Mutational analysis of a nanobody designed against an Agathobaculum FeoA family protein

The nanobody covers a largely hydrophobic patch of strands and adjoining helices, bordered by polar side chains, on a FeoA family protein from Agathobaculum. All structures and binding changes described here are computed, not measured.

Target sequence: MEQNTVLTLAQLPENRSARISALRLSGGMRRRLREMGFITGTRITCLHRVSDGAAAAYLVRGTVIALRQNDAERIEVLP

Starting nanobody: QVQLVESGGGLVQAGGSLRLSCAASGFDVSSSFMGWYRQAPGKQRELVAAIFPKGKTAYGDSVKGRFTISRGNAKNTVYLQMNSLSVEDTAVYYCARIALSSGSTSSAGDWNYWGQGTQVTVSS

Predicted complex (target, then binder):
């Protein structure tokens, strides 16, 4: 079988949860996301994807955060 | 010039109900990620409810089954029906537009547009 495929938050289907495993972001954005709970092991749930796929809303630590696909594809998760 | 104006707060007895309204201008609520958050003194602001363009909803665990978010697209308004209220529901309630992320400026406060809030006080 092939190697484990890296799942990103952008690939997480609606109504599915995963745990944060890595942030491939840098600078102030990375720091701010970590402050909001985007740290290894935190559970995150995809609540809704905008119909064109450009963005989605996620539940993390009791709040809803919207991320564009470009940002979400830089956040790695484990089922 | 996004503007969100909350109304409908007030004093209510435990077990009672209130309906909050959030009149929006400068954008269309039917195509936006909208939500209600609340903040009690000394506590972090927390999600109460969210509603998305196709009508899907999400609720905080402490309010699920008691609160209902909805919207009136003709009035460009988002509503929060609050039933079976308890003292723990006392807080300032904020309507929010859940904005898309923007690179270097992301934070909870920067990611949402907020109204000024409406006070809900539940007496025992």

Numbering is sequential along each chain and follows no antibody scheme. Initially, the nanobody's CDR1, CDR2 and framework lie mainly against the strands, while CDR3 also reaches the helices. Mutations always refer to the nanobody and are made in the working design, the best so far.

The first variant is Phe52Tyr+Ile98Asp. Phe52 in CDR2 rests against target Leu47, His48 and Ala57, and Ile98 in CDR3 against target Val64. Relative to the working design, the pair is predicted to disfavor complex formation and is dropped. The variant cannot be placed reliably on the target. Burying a carboxylate beside valine may be costly, as may the added hydroxyl.

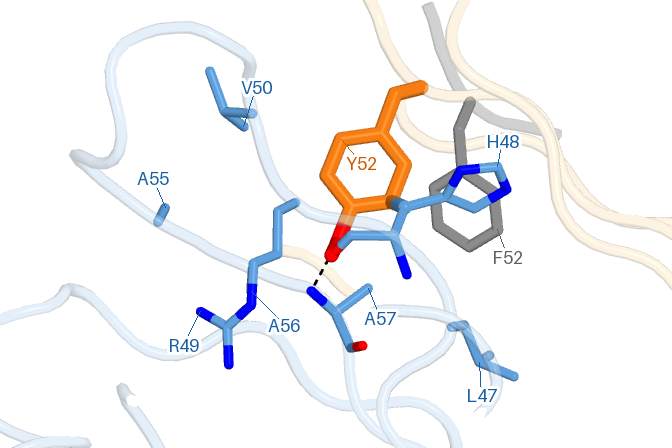
Phe52Tyr near target Leu47, His48 and Ala57, with the old side chain gray, the new one orange and target residues blue. These views use one predicted model apiece and draw its polar contacts as dashes; the discussion ignores those that don't recur across predictions.

Ser107Asp+Ala108Gly alters CDR3, where Ser107 has no lasting contact and Ala108 grazes target Met36. The variant is modelled as neither stronger nor weaker and is not kept. Neither new residue engages the target, which may explain the tolerance despite some contact shifts elsewhere.

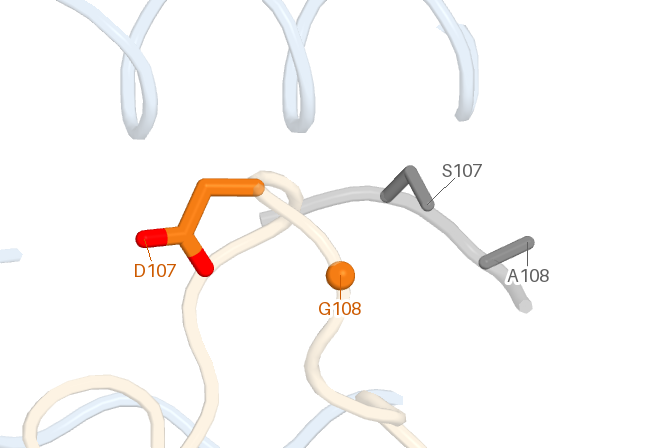
Ser107Asp+Ala108Gly, with the earlier nanobody superimposed on the new pose.

Phe52Gln+Ala99Val replaces the ring lying against target Leu47, His48 and Ala57, along with a CDR3 alanine that brushes target Ala66. The binder is predicted to underperform the working design and is discarded. Its placement is uncertain. Glutamine probably covers this patch poorly, although valine may also contribute.

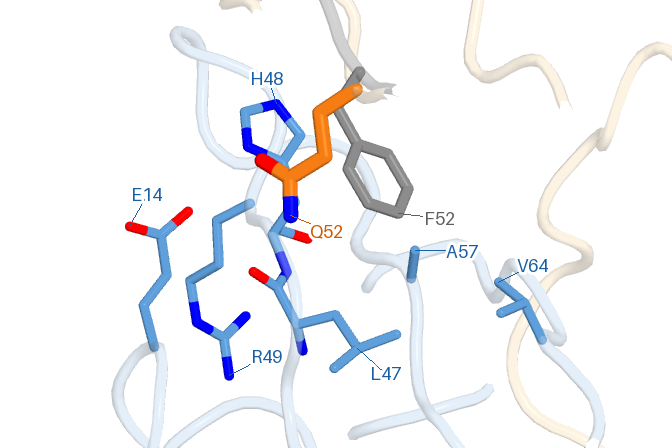
Phe52Gln, overlaid on the earlier pose, near target Leu47, His48 and Ala57.

In Leu100Ile+Ser101Asp, the original CDR3 leucine touches target Ala55 and Arg68, while the serine meets target Leu67 and hydrogen-bonds to Ala66, Arg68 and Asp71. The modelled complex is about equally stable, so the working design stays. Ile100 preserves leucine's contacts and adds target Ala66. Asp101 keeps the backbone bond to target Ala66 and reaches Met29, but sits near the like-charged Asp71. Added packing may offset repulsion and lost hydrogen bonds.

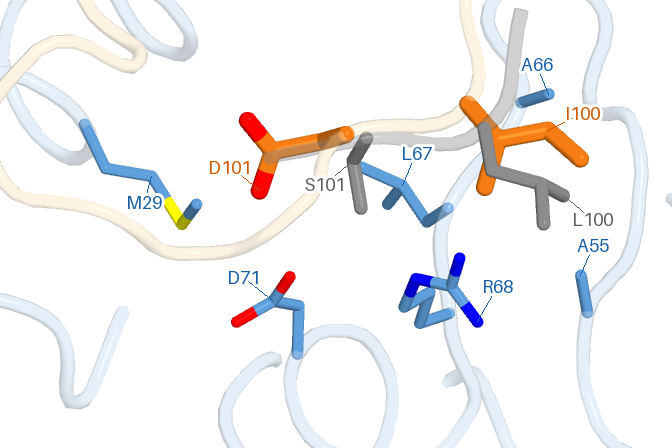
Leu100Ile+Ser101Asp with target Met29, Ala66, Arg68 and Asp71.

Gly103Ser+Gly109Ser replaces two CDR3 glycines, the first skimming target Met29 and the second lacking a regular partner. The variant is a better predicted binder and becomes the working design. The serines add no contacts themselves. Elsewhere, nanobody Leu47, Ile98 and Leu100 gain target Leu59, Ile65 and Ala66, respectively, while some contacts with target Leu47 and His48 lapse. Serine is less flexible than glycine, so either mutation might steady the loop.

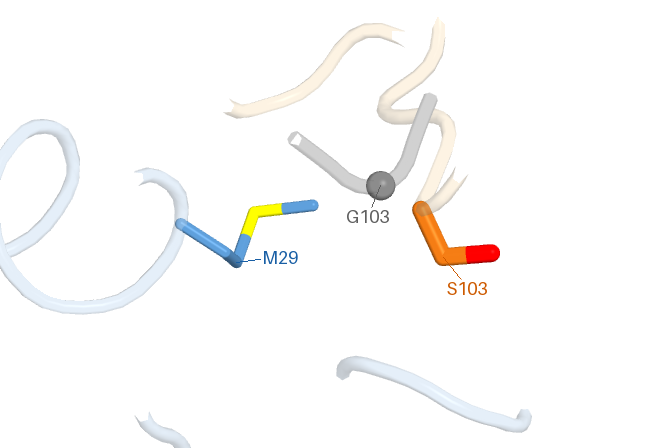
Gly103Ser beside target Met29.

Trp111Glu removes a CDR3 indole that lies across target Met29, Arg32, Leu33 and Ile65. Binding is expected to decrease, and tryptophan is retained. No dependable model of the complex emerges. Despite the nearby arginine, a charged side chain seems a poor substitute on this mostly nonpolar surface.

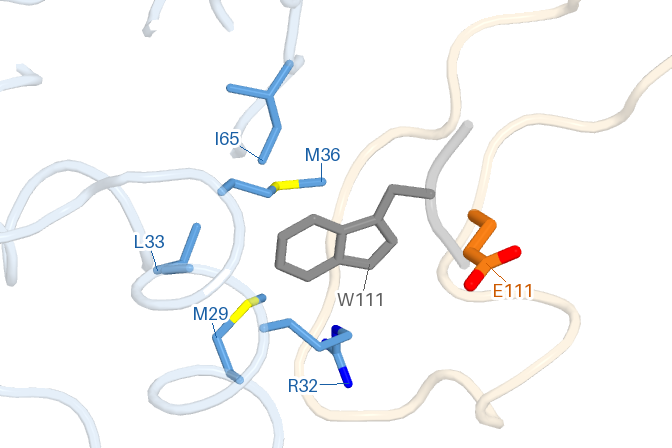
Trp111Glu with target Met29, Arg32, Leu33 and Ile65.

Phe33Ser+Ser109Asn changes a CDR1 ring touching target Ala57 and Ala66, plus a serine without persistent contacts. The pair is predicted to disfavor complex formation strongly and is rejected. The binding orientation is unresolved. Loss of aromatic cover over the small alanines is the likelier cause, though neither mutation is tested alone.

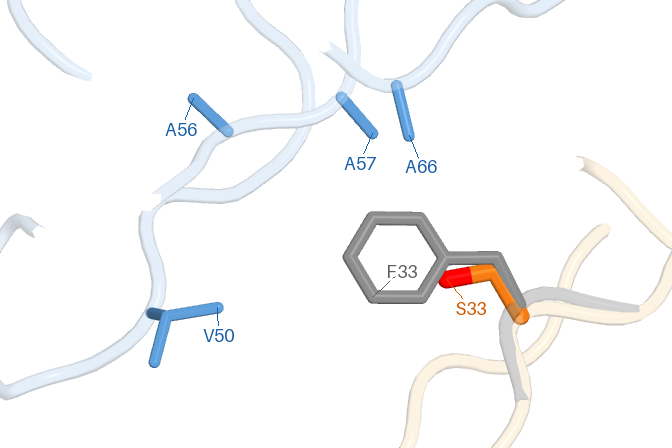
Phe33Ser, overlaid on the earlier pose, near target Val50, Ala57 and Ala66.

Leu100Val+Trp111Gln shortens the leucine on target Ala66, Leu67 and Arg68 and replaces the indole on target Met29, Arg32, Leu33 and Ile65. The variant is computed to be the weaker binder and is set aside. Val100 keeps leucine's partners, but Gln111 disengages, suggesting that the missing indole outweighs new hydrogen bonds from nanobody Ser103 to target Asp71.

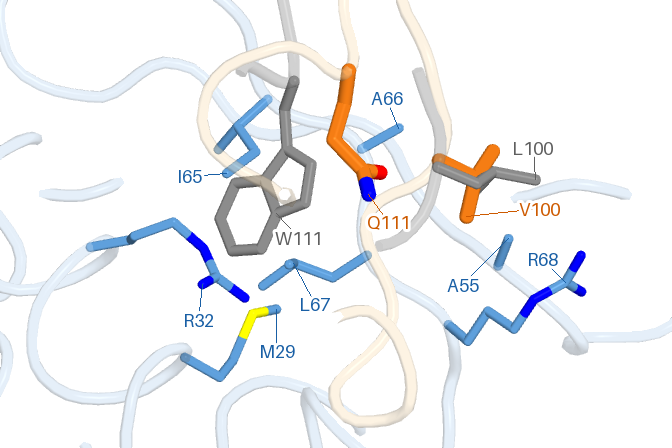
Leu100Val+Trp111Gln with target Met29, Arg32, Ile65, Ala66 and Arg68.

Pro53Asp replaces a CDR2 proline that has no stable contact with the target. The binder is predicted to outperform the working design by a wide margin and takes its place. Asp53 lies against target His48 and hydrogen-bonds to it, and nanobody Ala99 gains a backbone bond to target Ala66, although nanobody Phe33 and Ser101 lose some contacts. The carboxylate appears to suit this polar edge, and removing proline may also let the backbone adjust.

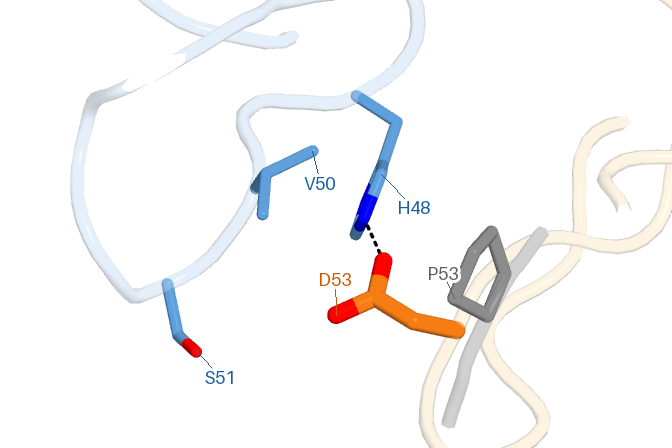
Pro53Asp with target His48, Val50 and Ser51.

Phe52His exchanges the ring on target Leu47, His48 and Ala57 for an imidazole. Following this mutation, the modelled complex is far less stable, and phenylalanine stays. No trustworthy pose is found. Histidine is smaller and more polar, so aromaticity alone appears insufficient.

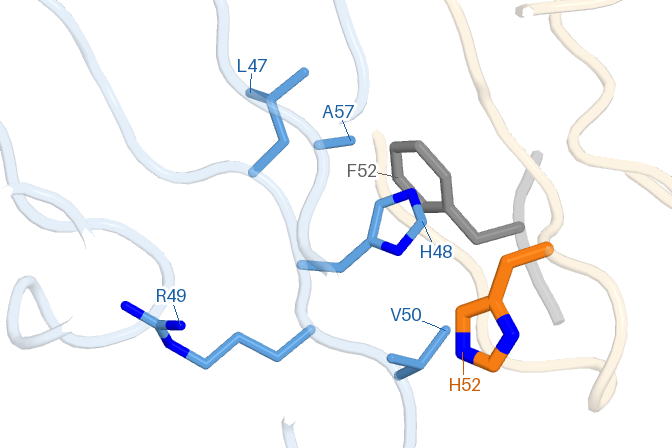
Phe52His near target Leu47, His48 and Ala57.

Ser101Leu+Asn112Ile affects CDR3, where Ser101 now touches target Met29 and bonds to the Ala66 backbone, and Asn112 has no consistent partner. The variant is a better predicted binder and is carried forward. Leu101 keeps those interactions and adds target Ile65 and Leu67, while Ile112 only grazes the strand around target Val64. Nanobody Ser103 gains target Met29 and a hydrogen bond to Asp71, whereas nanobody Trp111 leaves target Ile65. Leucine plausibly fills nonpolar space between helix and strand, but its contribution is not isolated.

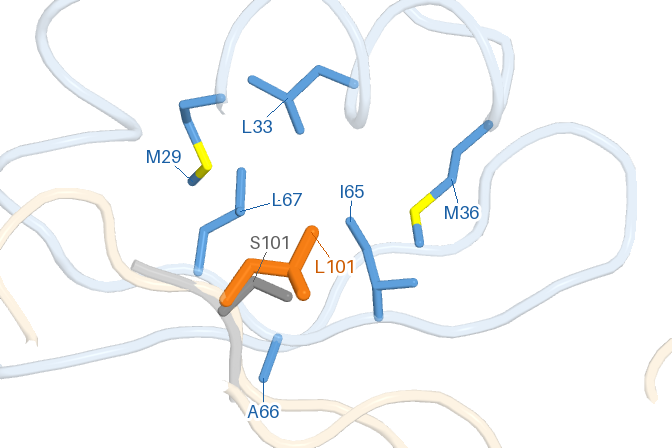
Ser101Leu among target Met29, Ile65, Ala66 and Leu67.

Ala99Met+Ser109Glu changes an alanine bonded through its backbone to target Ala66 and a serine without lasting contacts. Binding is expected to stay level, and the pair is not adopted. Met99 preserves the bond, which needs no particular side chain, and Glu109 finds no partner. Neighboring CDR3 contacts with target Leu67 and Arg68 disappear without evident cost.

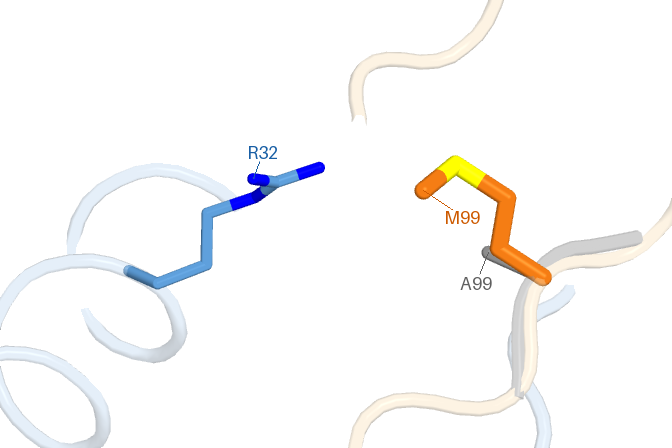
Ala99Met near target Arg32.

Thr105Ser removes a methyl group from a CDR3 residue that does not engage the target. It is predicted to leave complex formation essentially unaffected and is not kept. Ser105 merely brushes target Arg32, consistent with a peripheral position.

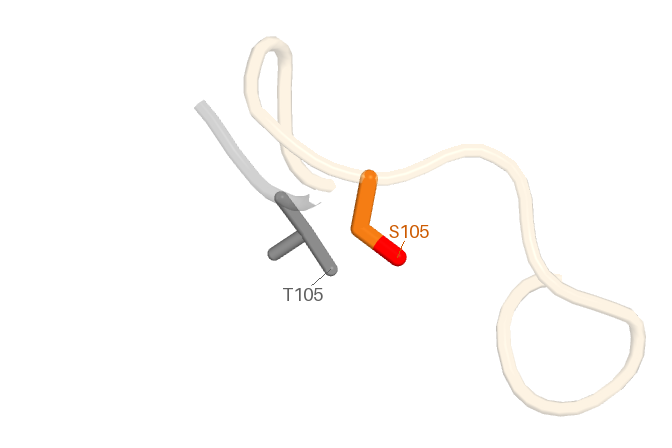
Thr105Ser, with no target residue near enough to show.

In Lys54Gly+Leu100Phe, the original CDR2 lysine touches target Ser51, and the leucine touches target Ala66 and Leu67. The variant is modelled as neither stronger nor weaker, leaving the working design unchanged. Gly54 loses its contact, Phe100 meets target Ala55, Ala66 and Arg68, and nanobody Phe33 regains target Ala66. These changes may cancel.

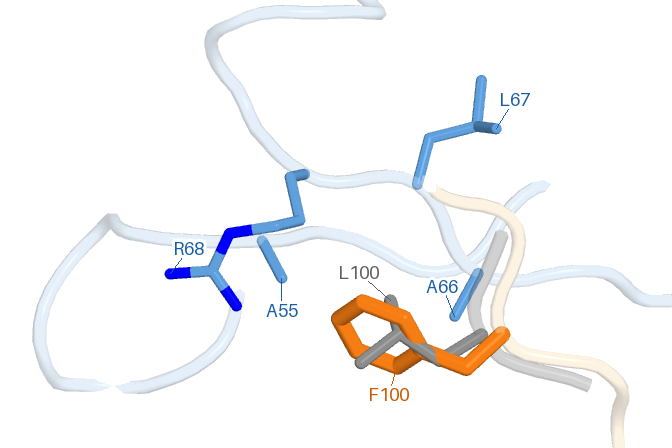
Leu100Phe with target Ala55, Ala66, Leu67 and Arg68.

Asp53Met+Leu100Tyr replaces that same leucine and the aspartate, which now hydrogen-bonds to target His48 and Ser51 and touches Val50. The binder is predicted to underperform the working design and is dropped. Met53 makes no sustained contact, while Tyr100 lies against target Ala66 and Arg68. Since position 100 has tolerated another aromatic ring, the lost aspartate bonds are the more probable cause.

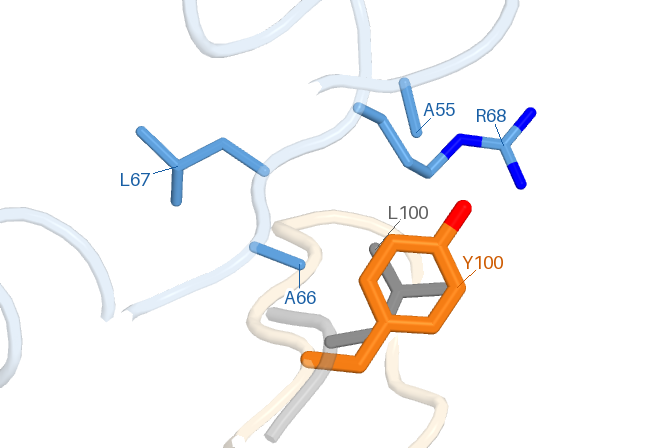
Leu100Tyr with target Ala55, Ala66, Leu67 and Arg68.

Asp28Thr+Gly55Asp changes CDR1 and CDR2 positions that lack regular target partners. The computed complex is about equally stable, and neither mutation is retained. Both new residues remain unengaged, which probably explains the result, although nanobody Ser103 loses touch with target Met29.

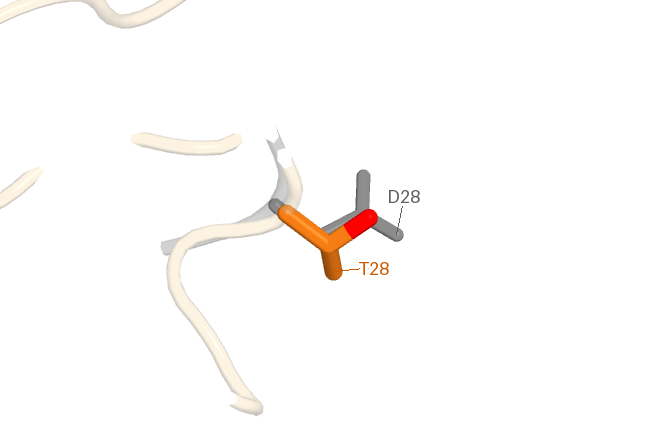
Asp28Thr, with no target residue close enough to draw.

Phe52Ile puts a branched aliphatic side chain in place of the ring on target Leu47, His48 and Ala57. The variant is a far worse predicted binder and is rejected. It cannot be positioned with confidence. Hydrophobicity alone seems insufficient: taken with the tyrosine, glutamine and histidine variants, this suggests a preference for a flat, fully nonpolar ring.

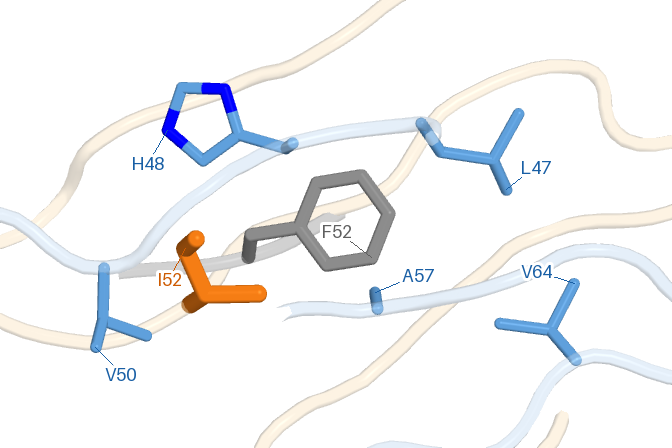
Phe52Ile near target Leu47, His48, Val50 and Ala57.

The best design overall carries Pro53Asp+Ser101Leu+Gly103Ser+Gly109Ser+Asn112Ile. It is predicted to bind far better than the starting nanobody, with a confidently modelled interface.

Final sequence: QVQLVESGGGLVQAGGSLRLSCAASGFDVSSSFMGWYRQAPGKQRELVAAIFDKGKTAYGDSVKGRFTISRGNAKNTVYLQMNSLSVEDTAVYYCARIALLSSSTSSASDWIYWGQGTQVTVSS

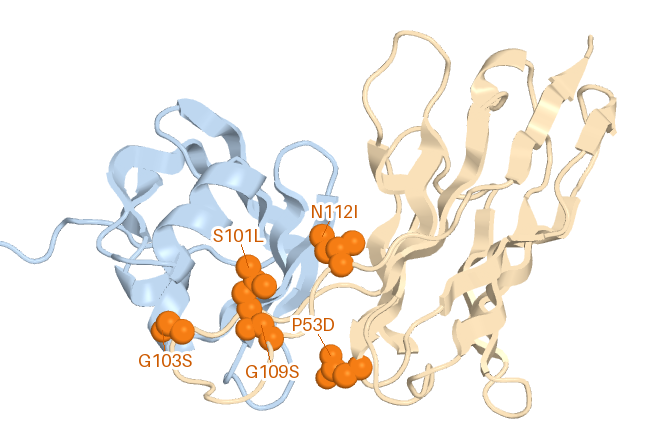
The final complex, with the target pale blue, the nanobody pale orange and mutated side chains as orange spheres.

For this target, the predictions favor broad nonpolar coverage with hydrogen bonds at its edges. In CDR2, they favor Phe52 against target Leu47, His48 and Ala57, and Asp53 bonding to target His48 and Ser51. Nanobody Phe33, Tyr37, Leu47 and Ile98 supply further aromatic and aliphatic cover along the strands and adjoining loops. In CDR3, the favored arrangement pairs the backbone at positions 99 and 101 with target Ala66, sets Leu101 among target Met29, Ile65 and Leu67, and lays Trp111 on target Arg32 and Met36. Ser103, which bonds to target Asp71, is favored jointly with Ser109, as Leu101 is with Ile112.

Position 100 appears to accept several hydrophobic shapes, and the changes tried at 28, 55, 105, 107 and 108 matter little. The predictions argue against replacing Phe52, even conservatively, and against polar substitutes for Trp111. Less certainly, because the evidence comes from paired mutations, they also disfavor shrinking Phe33, placing a negative charge at 98 and exchanging Asp53 for a nonpolar residue.